# Side-chain replacements in a nanobody designed against a DUF3805 protein

The target was a DUF3805 domain-containing protein from Gammaproteobacteria, and the sequence used may represent one domain of it. The site was an acidic face of β-strands, with aromatic side chains among the carboxylates, bordered by a helix and acidic loops.

Target sequence: MTTANHPLWTAHCPQDWVMETDEDSVLLYDPDNGVGTLEISCFCKEDGSTTAEELLDLAADTIASGARRMDVNLGGMDGLLFFYTEEGMAWKEWYLAAGSCIFFITYDCPEELEGAEDDELVEIIGSLKIK

Starting nanobody (VHH) sequence: QVQLQESGGGLVQAGESLRLSCAASGGRVGRYVFGWFRQAPGKEREFVASIFSLIGETYAMDFVKGRFTISRDNSKNTLYLQMNSLKPEDTAVYYCAATRRRGNYDSAEGYDYWGQGTQVTVSS

A model of the two together, with the target as the first chain:
Amino acid sequence: MTTANHPLWTAHCPQDWVMETDEDSVLLYDPDNGVGTLEISCFCKEDGSTTAEELLDLAADTIASGARRMDVNLGGMDGLLFFYTEEGMAWKEWYLAAGSCIFFITYDCPEELEGAEDDELVEIIGSLKIK
Amino acid sequence: QVQLQESGGGLVQAGESLRLSCAASGGRVGRYVFGWFRQAPGKEREFVASIFSLIGETYAMDFVKGRFTISRDNSKNTLYLQMNSLKPEDTAVYYCAATRRRGNYDSAEGYDYWGQGTQVTVSS
């Protein structure tokens, strides 16, 4: 495991995965043996804790689409996980409350390979920490 | 799958304004980054502006900042590029594009879906 490092947060990721950092997000994937791409974004407000209502408001479009959803707790963060298939790709979306911040996380892979990297995803997301 | 159709291009004189539209359809568009690109003859496709639909966050290149504004109309699933104070160097084919990833939003290679383009010609 290595450390994925962003100005607002850290995570642990598998050593064979690469990290591509952009201004507002981080892409994580295994270029040689991987099947999908994980993208992590974080939005923080100045005060007050993120509420369940704020997560639902942010996810409103995905809720309206009828995607299957679950309540989750990952790394001590309560939130929502959505699943759906689009154009042959299996998608997952996480909306996680982290103090005054929200993690918005997406993962996609070919539909026939769904689940192949689930253990890695749970480990990465469960290691997220706000700095 | 997102389908994109641009409209609103045409011939205008320097200093005038023009509004381009991009009608987006096909699934859950609220998670897409939408971008406008342009390509002048003999040049590479150039990033102009983008919007991340989830939070309404916008980005625009310095050469158009203050003159061009990207926006969206959620009720019509349509994106706009308002182009004010047009200059002859703004002459190009303008393309609407979409991607599910925020990373590389300013690179054409980061976009998965493209419209066919609309010509904007600014005469002096």

All structures and binding effects described here were computational predictions, not measurements. Residues are numbered sequentially along each chain, without an antibody numbering scheme. Each trial was made on, and compared with, the parent sequence, meaning the best design up to that point.

## Trial 1: R102->Q and G103->V

In CDR3, R102 formed a salt bridge with target D24, hydrogen-bonded to S41 and lay against F43. Both it and G103 made backbone hydrogen bonds to target E39. With the two replacements, predicted affinity increased greatly, and the variant became the parent sequence.

Both backbone bonds survived. Q102 rested against target S25, while V103 packed against target E20, S25, V26 and L27, and binder N104 gained a hydrogen bond to target E20. Valine suits extended backbones and probably covered strand surface that glycine had left bare, although this trial alone could not separate the two replacements.

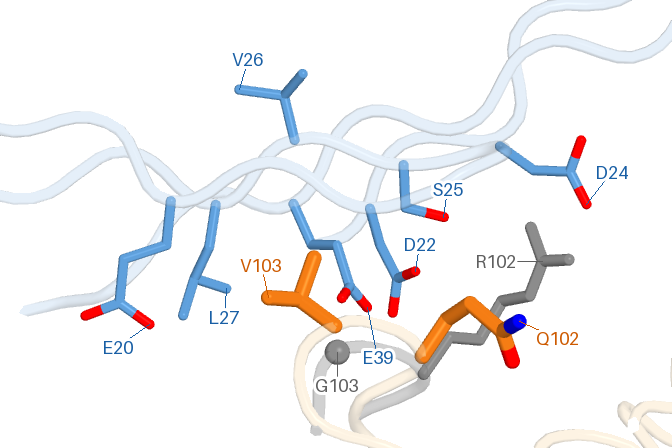
R102->Q and G103->V near target E20, D24, S25, V26, L27 and E39, with old side chains in gray, new ones in orange and target residues in blue. Throughout, dashed lines are the polar contacts of just the one model drawn; a bond that most other predictions lack is treated as absent in the text.

## Trial 2: R28->I and Y105->V

R28 in CDR1 hydrogen-bonded to target S65, packed against Y84 and paired with E86. Y105 in CDR3 lay along target D22 and E23, hydrogen-bonding to the latter. The variant ranked about level with the parent sequence and was not retained.

I28 packed against target D61, S65 and Y84 and made a backbone hydrogen bond to E86, whereas V105 only grazed D22. Neither original side chain appeared essential, though opposing effects could have cancelled.

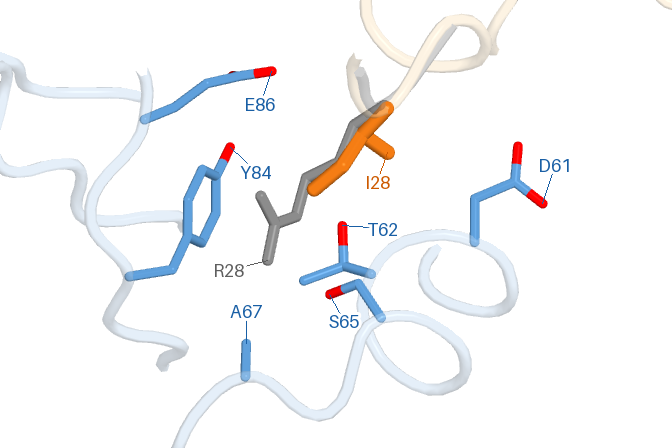
R28->I beside target D61, S65, Y84 and E86.

## Trial 3: R100->L and R101->Y

R100 in CDR3 formed salt bridges with target E86 and E93, hydrogen-bonded to Y84 and packed against W91. Its neighbor R101 touched target T37 and paired with D108. The variant was predicted to bind far worse and was discarded.

No reliable pose was obtained. Removing two positive charges that faced carboxylates was the likely cause, but the contribution of each was unresolved.

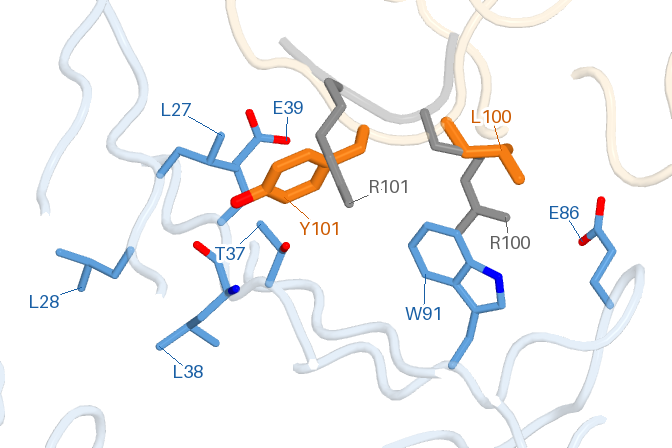
R100->L and R101->Y overlaid on the parent pose, near target T37, E39, E86 and W91.

## Trial 4: R28->I

This replacement alone removed the binder arginine that contacted target S65, Y84 and E86. Predicted affinity was essentially unchanged, so the parent sequence stood.

I28 again packed against target D61, S65 and Y84, with a backbone hydrogen bond to E86. Nonpolar contact with the helix may have offset the lost salt bridge.

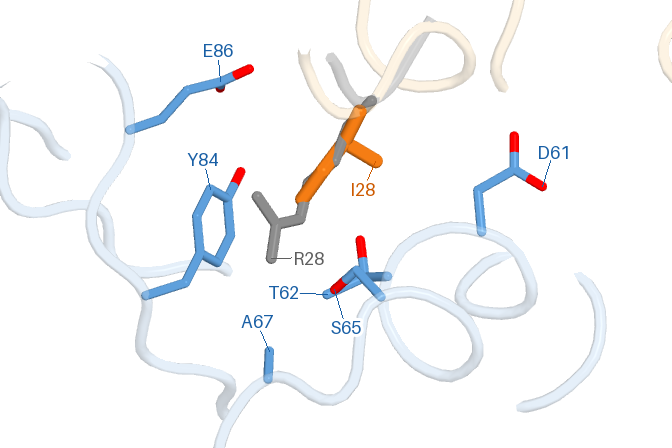
R28->I with target D61, T62, S65, Y84 and E86.

## Trial 5: R28->I and E57->T

The replacement of R28, with its contacts to target S65, Y84 and E86, was combined with one in CDR2, where E57 sat close to the like-charged target D24. The modelled interface improved, and both replacements were carried forward.

T57 only brushed target D24 and F43, and I28 packed against D61 alone. Binder R31 gained a hydrogen bond and packing with target Y84, while binder Y32 lost its bond to E86. Since R28->I had been neutral by itself, the gain probably came from E57->T relieving charge repulsion.

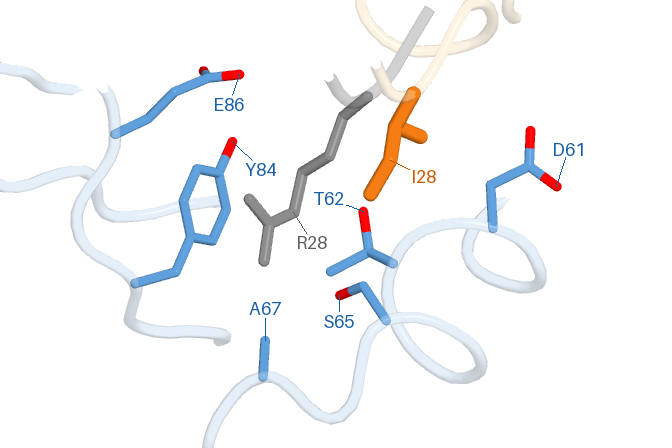
R28->I among target D61, S65, Y84 and E86.

## Trial 6: L54->A and T57->P

L54 in CDR2 packed against a hydrophobic patch formed by target L58, Y95 and F104, while T57 made only marginal contact with D24 and F43. This pair underperformed in silico and was dropped.

A54 scarcely reached target L58, and P57 had no consistent partner. Alanine probably left the patch underfilled, but proline could also have distorted the loop.

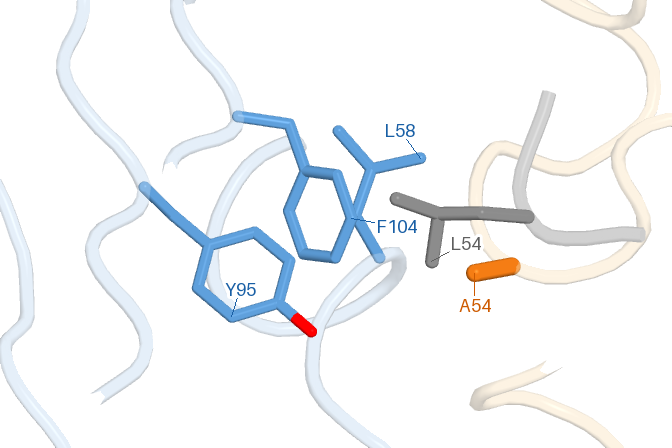
L54->A facing target L58, Y95 and F104.

## Trial 7: Y105->W

Binder Y105 lay against target D22 and E23 and hydrogen-bonded to E23. The tryptophan variant ranked lower and was set aside.

W105 hydrogen-bonded to target D22 instead, and packing was lost elsewhere, including binder F52 against target F104 and binder I55 against target L58. Because valine had been tolerated here in trial 2, the bulk of the indole was a likelier cause than the missing bond to E23.

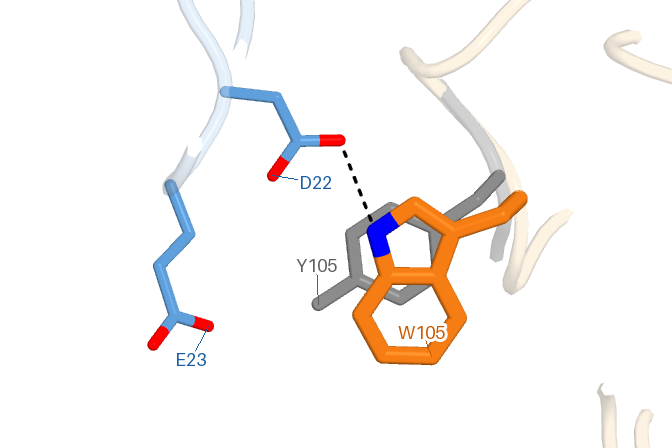
Y105->W next to target D22 and E23.

## Trial 8: R100->N and R101->F

These replacements removed the contacts of binder R100 with target Y84, E86, W91 and E93, and those of binder R101 with T37 and D108. Predicted affinity decreased sharply, and the parent sequence was kept.

The variant could not be placed with confidence. As in trial 3, two neutral side chains apparently could not stand in for the arginine pair on this acidic surface.

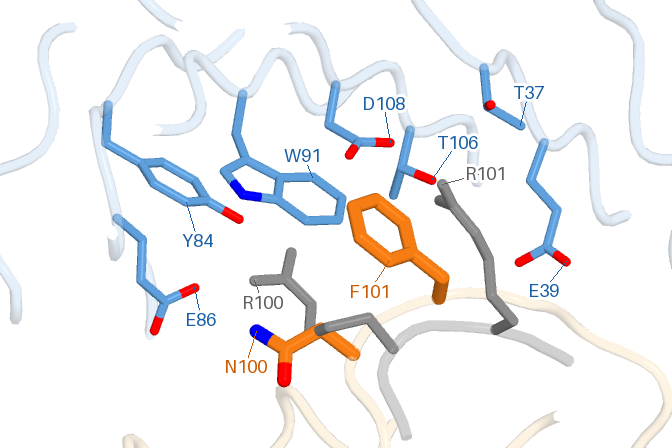
R100->N and R101->F superposed on the parent pose, with target T37, Y84, E86, W91 and D108.

## Trial 9: V103->M

Binder V103 packed against target E20, S25, V26 and L27, with its backbone bonded to E39. With methionine, the design was predicted to bind worse and was not adopted.

M103 kept the backbone bond and reached target T21 and D22, but left S25. Binder R31 also lost its contacts with target Y84. A flexible, unbranched side chain may have supported the extended backbone less well than valine, despite its longer reach.

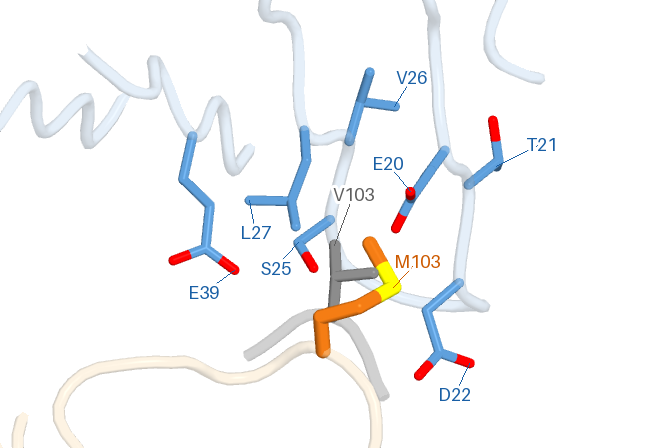
V103->M against target E20, T21, D22, V26, L27 and E39.

## Trial 10: R100->N

Binder R100, which engaged target Y84, E86, W91 and E93, was replaced on its own. The variant ranked far lower and was rejected.

No dependable pose emerged, showing that this replacement sufficed to disrupt the modelled complex. Asparagine, like the leucine tried earlier, lacks both the charge and the reach of arginine, which probably explained why neither served among these glutamates and aromatic rings.

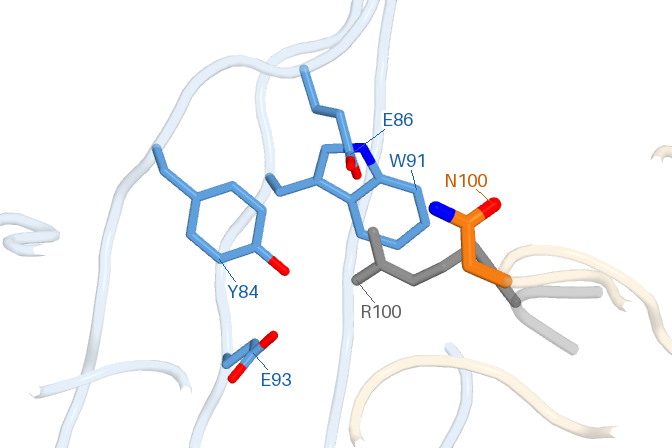
R100->N overlaid on the parent pose, near target Y84, E86, W91 and E93.

## Trial 11: R31->L and Y59->L

R31 in CDR1 hydrogen-bonded to target T62 and Y84, packed against Y84 and paired with E93. Y59 in CDR2 lay against target E23 and hydrogen-bonded to D24. The modelled interface deteriorated severely, and neither replacement was kept.

The binding pose became uncertain. Leucine could supply none of these side-chain polar interactions, but the paired change did not show which loss mattered more.

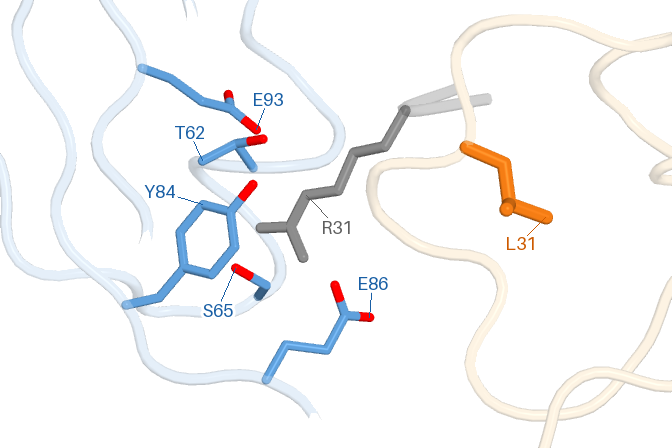
R31->L placed on the parent pose, with target T62, Y84, E86 and E93.

## Trial 12: R101->V and V103->D

Binder R101 contacted target T37 and D108, and binder V103 covered E20, S25, V26 and L27. The variant underperformed by a wide margin in silico, leaving the parent sequence in place.

There was no trustworthy pose to inspect. Aspartate would have brought a negative charge close to target E20 and E39 just as the salt bridge to D108 was removed, and either change could have been responsible.

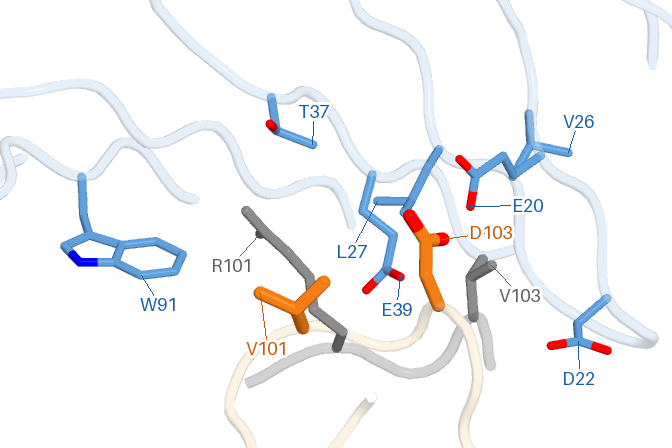
R101->V and V103->D superposed on the parent pose, near target E20, V26, L27, T37 and E39.

## Trial 13: Y113->G

Y113, near the end of CDR3, hydrogen-bonded to target E87. Predicted affinity decreased with glycine, and the replacement was abandoned.

G113 made no persistent contact with the target. The lost hydrogen bond was a plausible cause, and glycine may also have loosened the base of the loop.

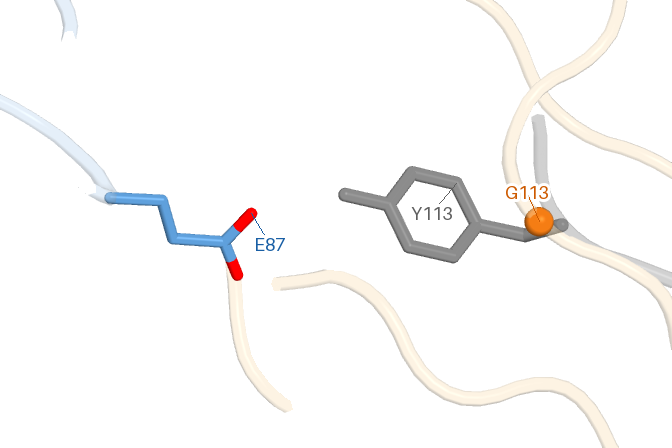
Y113->G opposite target E87.

## Trial 14: L54->F and Y59->D

Binder L54 occupied the patch of target L58, Y95 and F104, while binder Y59 contacted E23 and D24. The variant was predicted to bind much worse and was not carried forward.

Modelling gave no convincing pose. D59 would have faced two carboxylates, making repulsion likely. Phenylalanine might have crowded the patch, but its effect was not isolated.

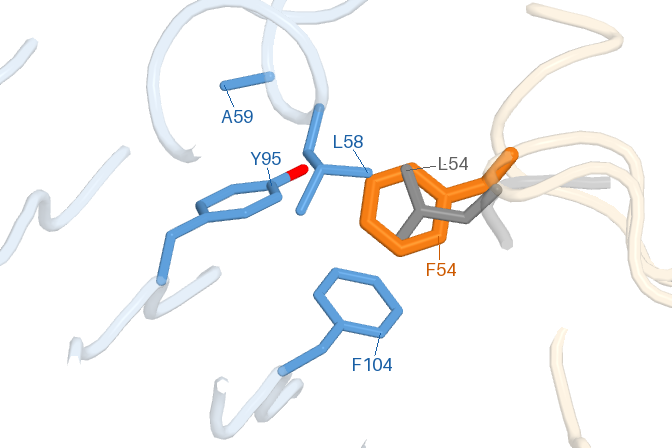
L54->F overlaid on the parent pose, with target L58, Y95 and F104.

## Trial 15: Y59->L

Binder Y59, which packed against target E23 and hydrogen-bonded to D24, was the only residue replaced. The design ranked far below the parent sequence and was discarded.

L59 had no stable target contact, and CDR3 lost the hydrogen bonds from N104 to target E20 and from Y105 to target E23. The tyrosine therefore seemed to help seat the binder along this acidic edge. Its loss could also have accounted for trial 11, leaving the importance of binder R31 unsettled.

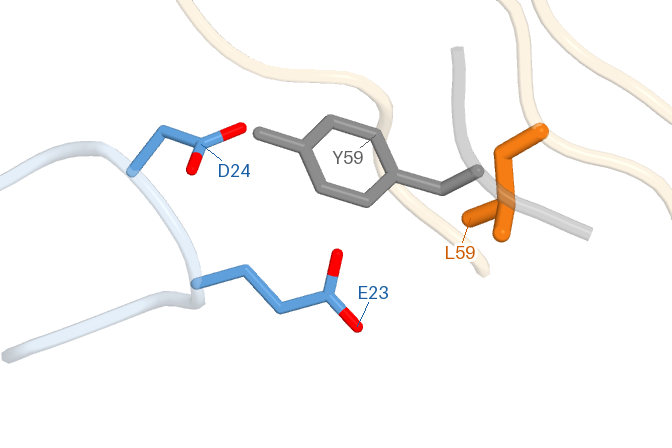
Y59->L beside target E23 and D24.

## Trial 16: Q102->R

Binder Q102 rested against target S25 and made a backbone hydrogen bond to E39. The replacement restored the starting residue. It outperformed the parent sequence in silico and took its place.

R102 did not return to target D24. It kept the backbone bond, hydrogen-bonded to the E39 backbone and to S41 and T106, and packed against E39, S41 and F104. Binder R100 lost its salt bridge to target E93 but retained E86. Arginine's length and multiple donors probably suited these strands better than glutamine, and the result pointed to G103->V as the source of the gain in trial 1.

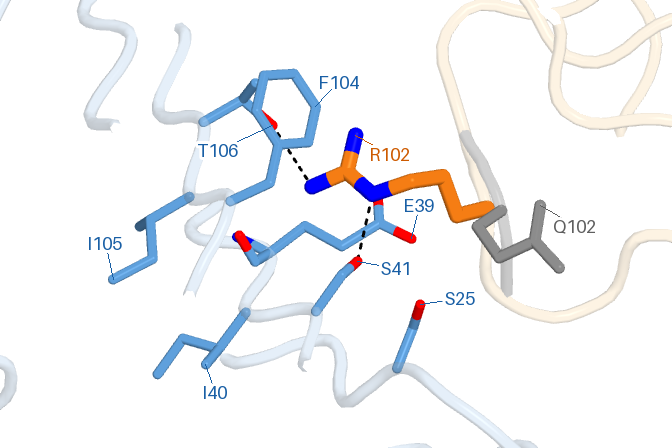
Q102->R with target S25, E39, S41, F104 and T106.

## Trial 17: I55->F and R101->H

I55 in CDR2 packed against target F43 and L58. Binder R101 lay against target L27 and T37 and paired with D108. Predicted binding was about the same, and the parent sequence was retained.

F55 extended its packing to target I102 and F104, while H101 kept T37 and hydrogen-bonded to E39. The D108 salt bridge thus appeared dispensable in this setting, although the added aromatic packing may have masked a cost.

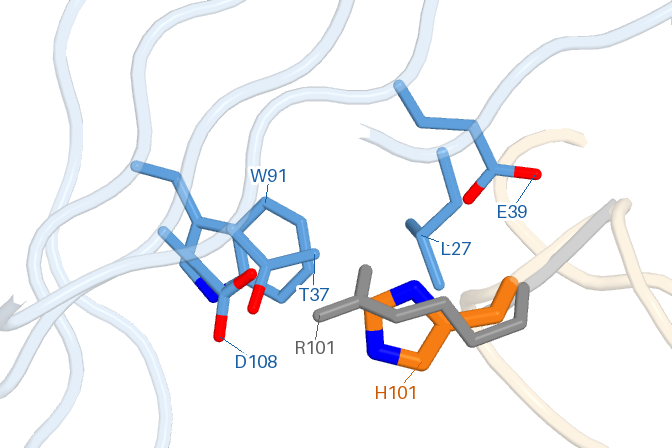
R101->H near target L27, T37, E39 and D108.

## Trial 18: Y32->K and R101->N

Y32 in CDR1 made only slight contact with target E86, and binder R101 engaged L27, T37 and D108. Predicted affinity fell steeply, and the variant was dropped.

No pose could be assigned with confidence. The parent's contacts did not readily explain so large an effect, given that histidine had been tolerated at 101. Asparagine may have been too small, or Y32 may have supported the binder's own loops.

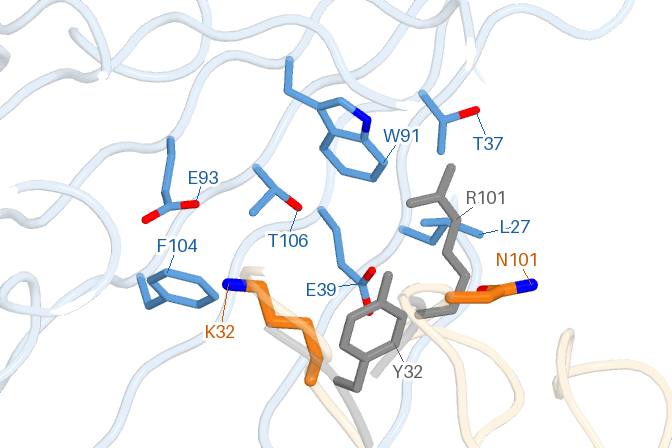
Y32->K and R101->N placed on the parent pose, with target L27, T37, E39, W91 and E93.

## Final design

The best design overall came from trial 16 and differed from the start by R28->I, E57->T and G103->V. It ranked far higher than the starting nanobody, and its interface was predicted with confidence.

Final sequence: QVQLQESGGGLVQAGESLRLSCAASGGIVGRYVFGWFRQAPGKEREFVASIFSLIGTTYAMDFVKGRFTISRDNSKNTLYLQMNSLKPEDTAVYYCAATRRRVNYDSAEGYDYWGQGTQVTVSS

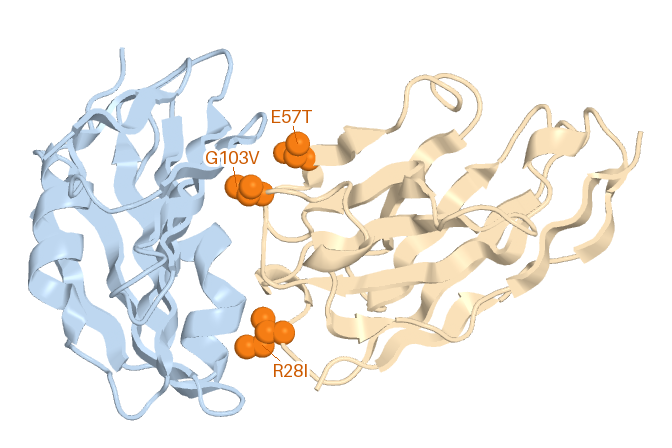
The whole final complex, with the target in pale blue, the binder in pale orange and side chains that differ from the start as orange spheres.

## What the predictions favored at this site

The predictions favored a CDR3 carrying arginine at 100, against target Y84, E86 and W91, and at 102, against target E39, S41 and T106. At binder position 103 they favored compact, branched valine, which covered the neighboring strand while its backbone bonded to target E39. Tyrosines at binder positions 59 and 113 supplied hydrogen bonds to target D24 and E87, and replacing 59 was especially costly in the models.

Binder F52, L54 and I55 provided hydrophobic cover for target F43, L58 and F104, and binder R31 and R101 paired with further carboxylates, although none of these was tested alone. Binder position 28 accepted arginine or isoleucine, and 105 appeared to tolerate valine but not tryptophan.

The predictions argued against acidic side chains facing the target's carboxylates, most clearly at binder position 57, and against removing R100 or Y59. They also disfavored enlarging V103 or Y105, and added positive charge or contact area did not by itself ensure better predicted binding.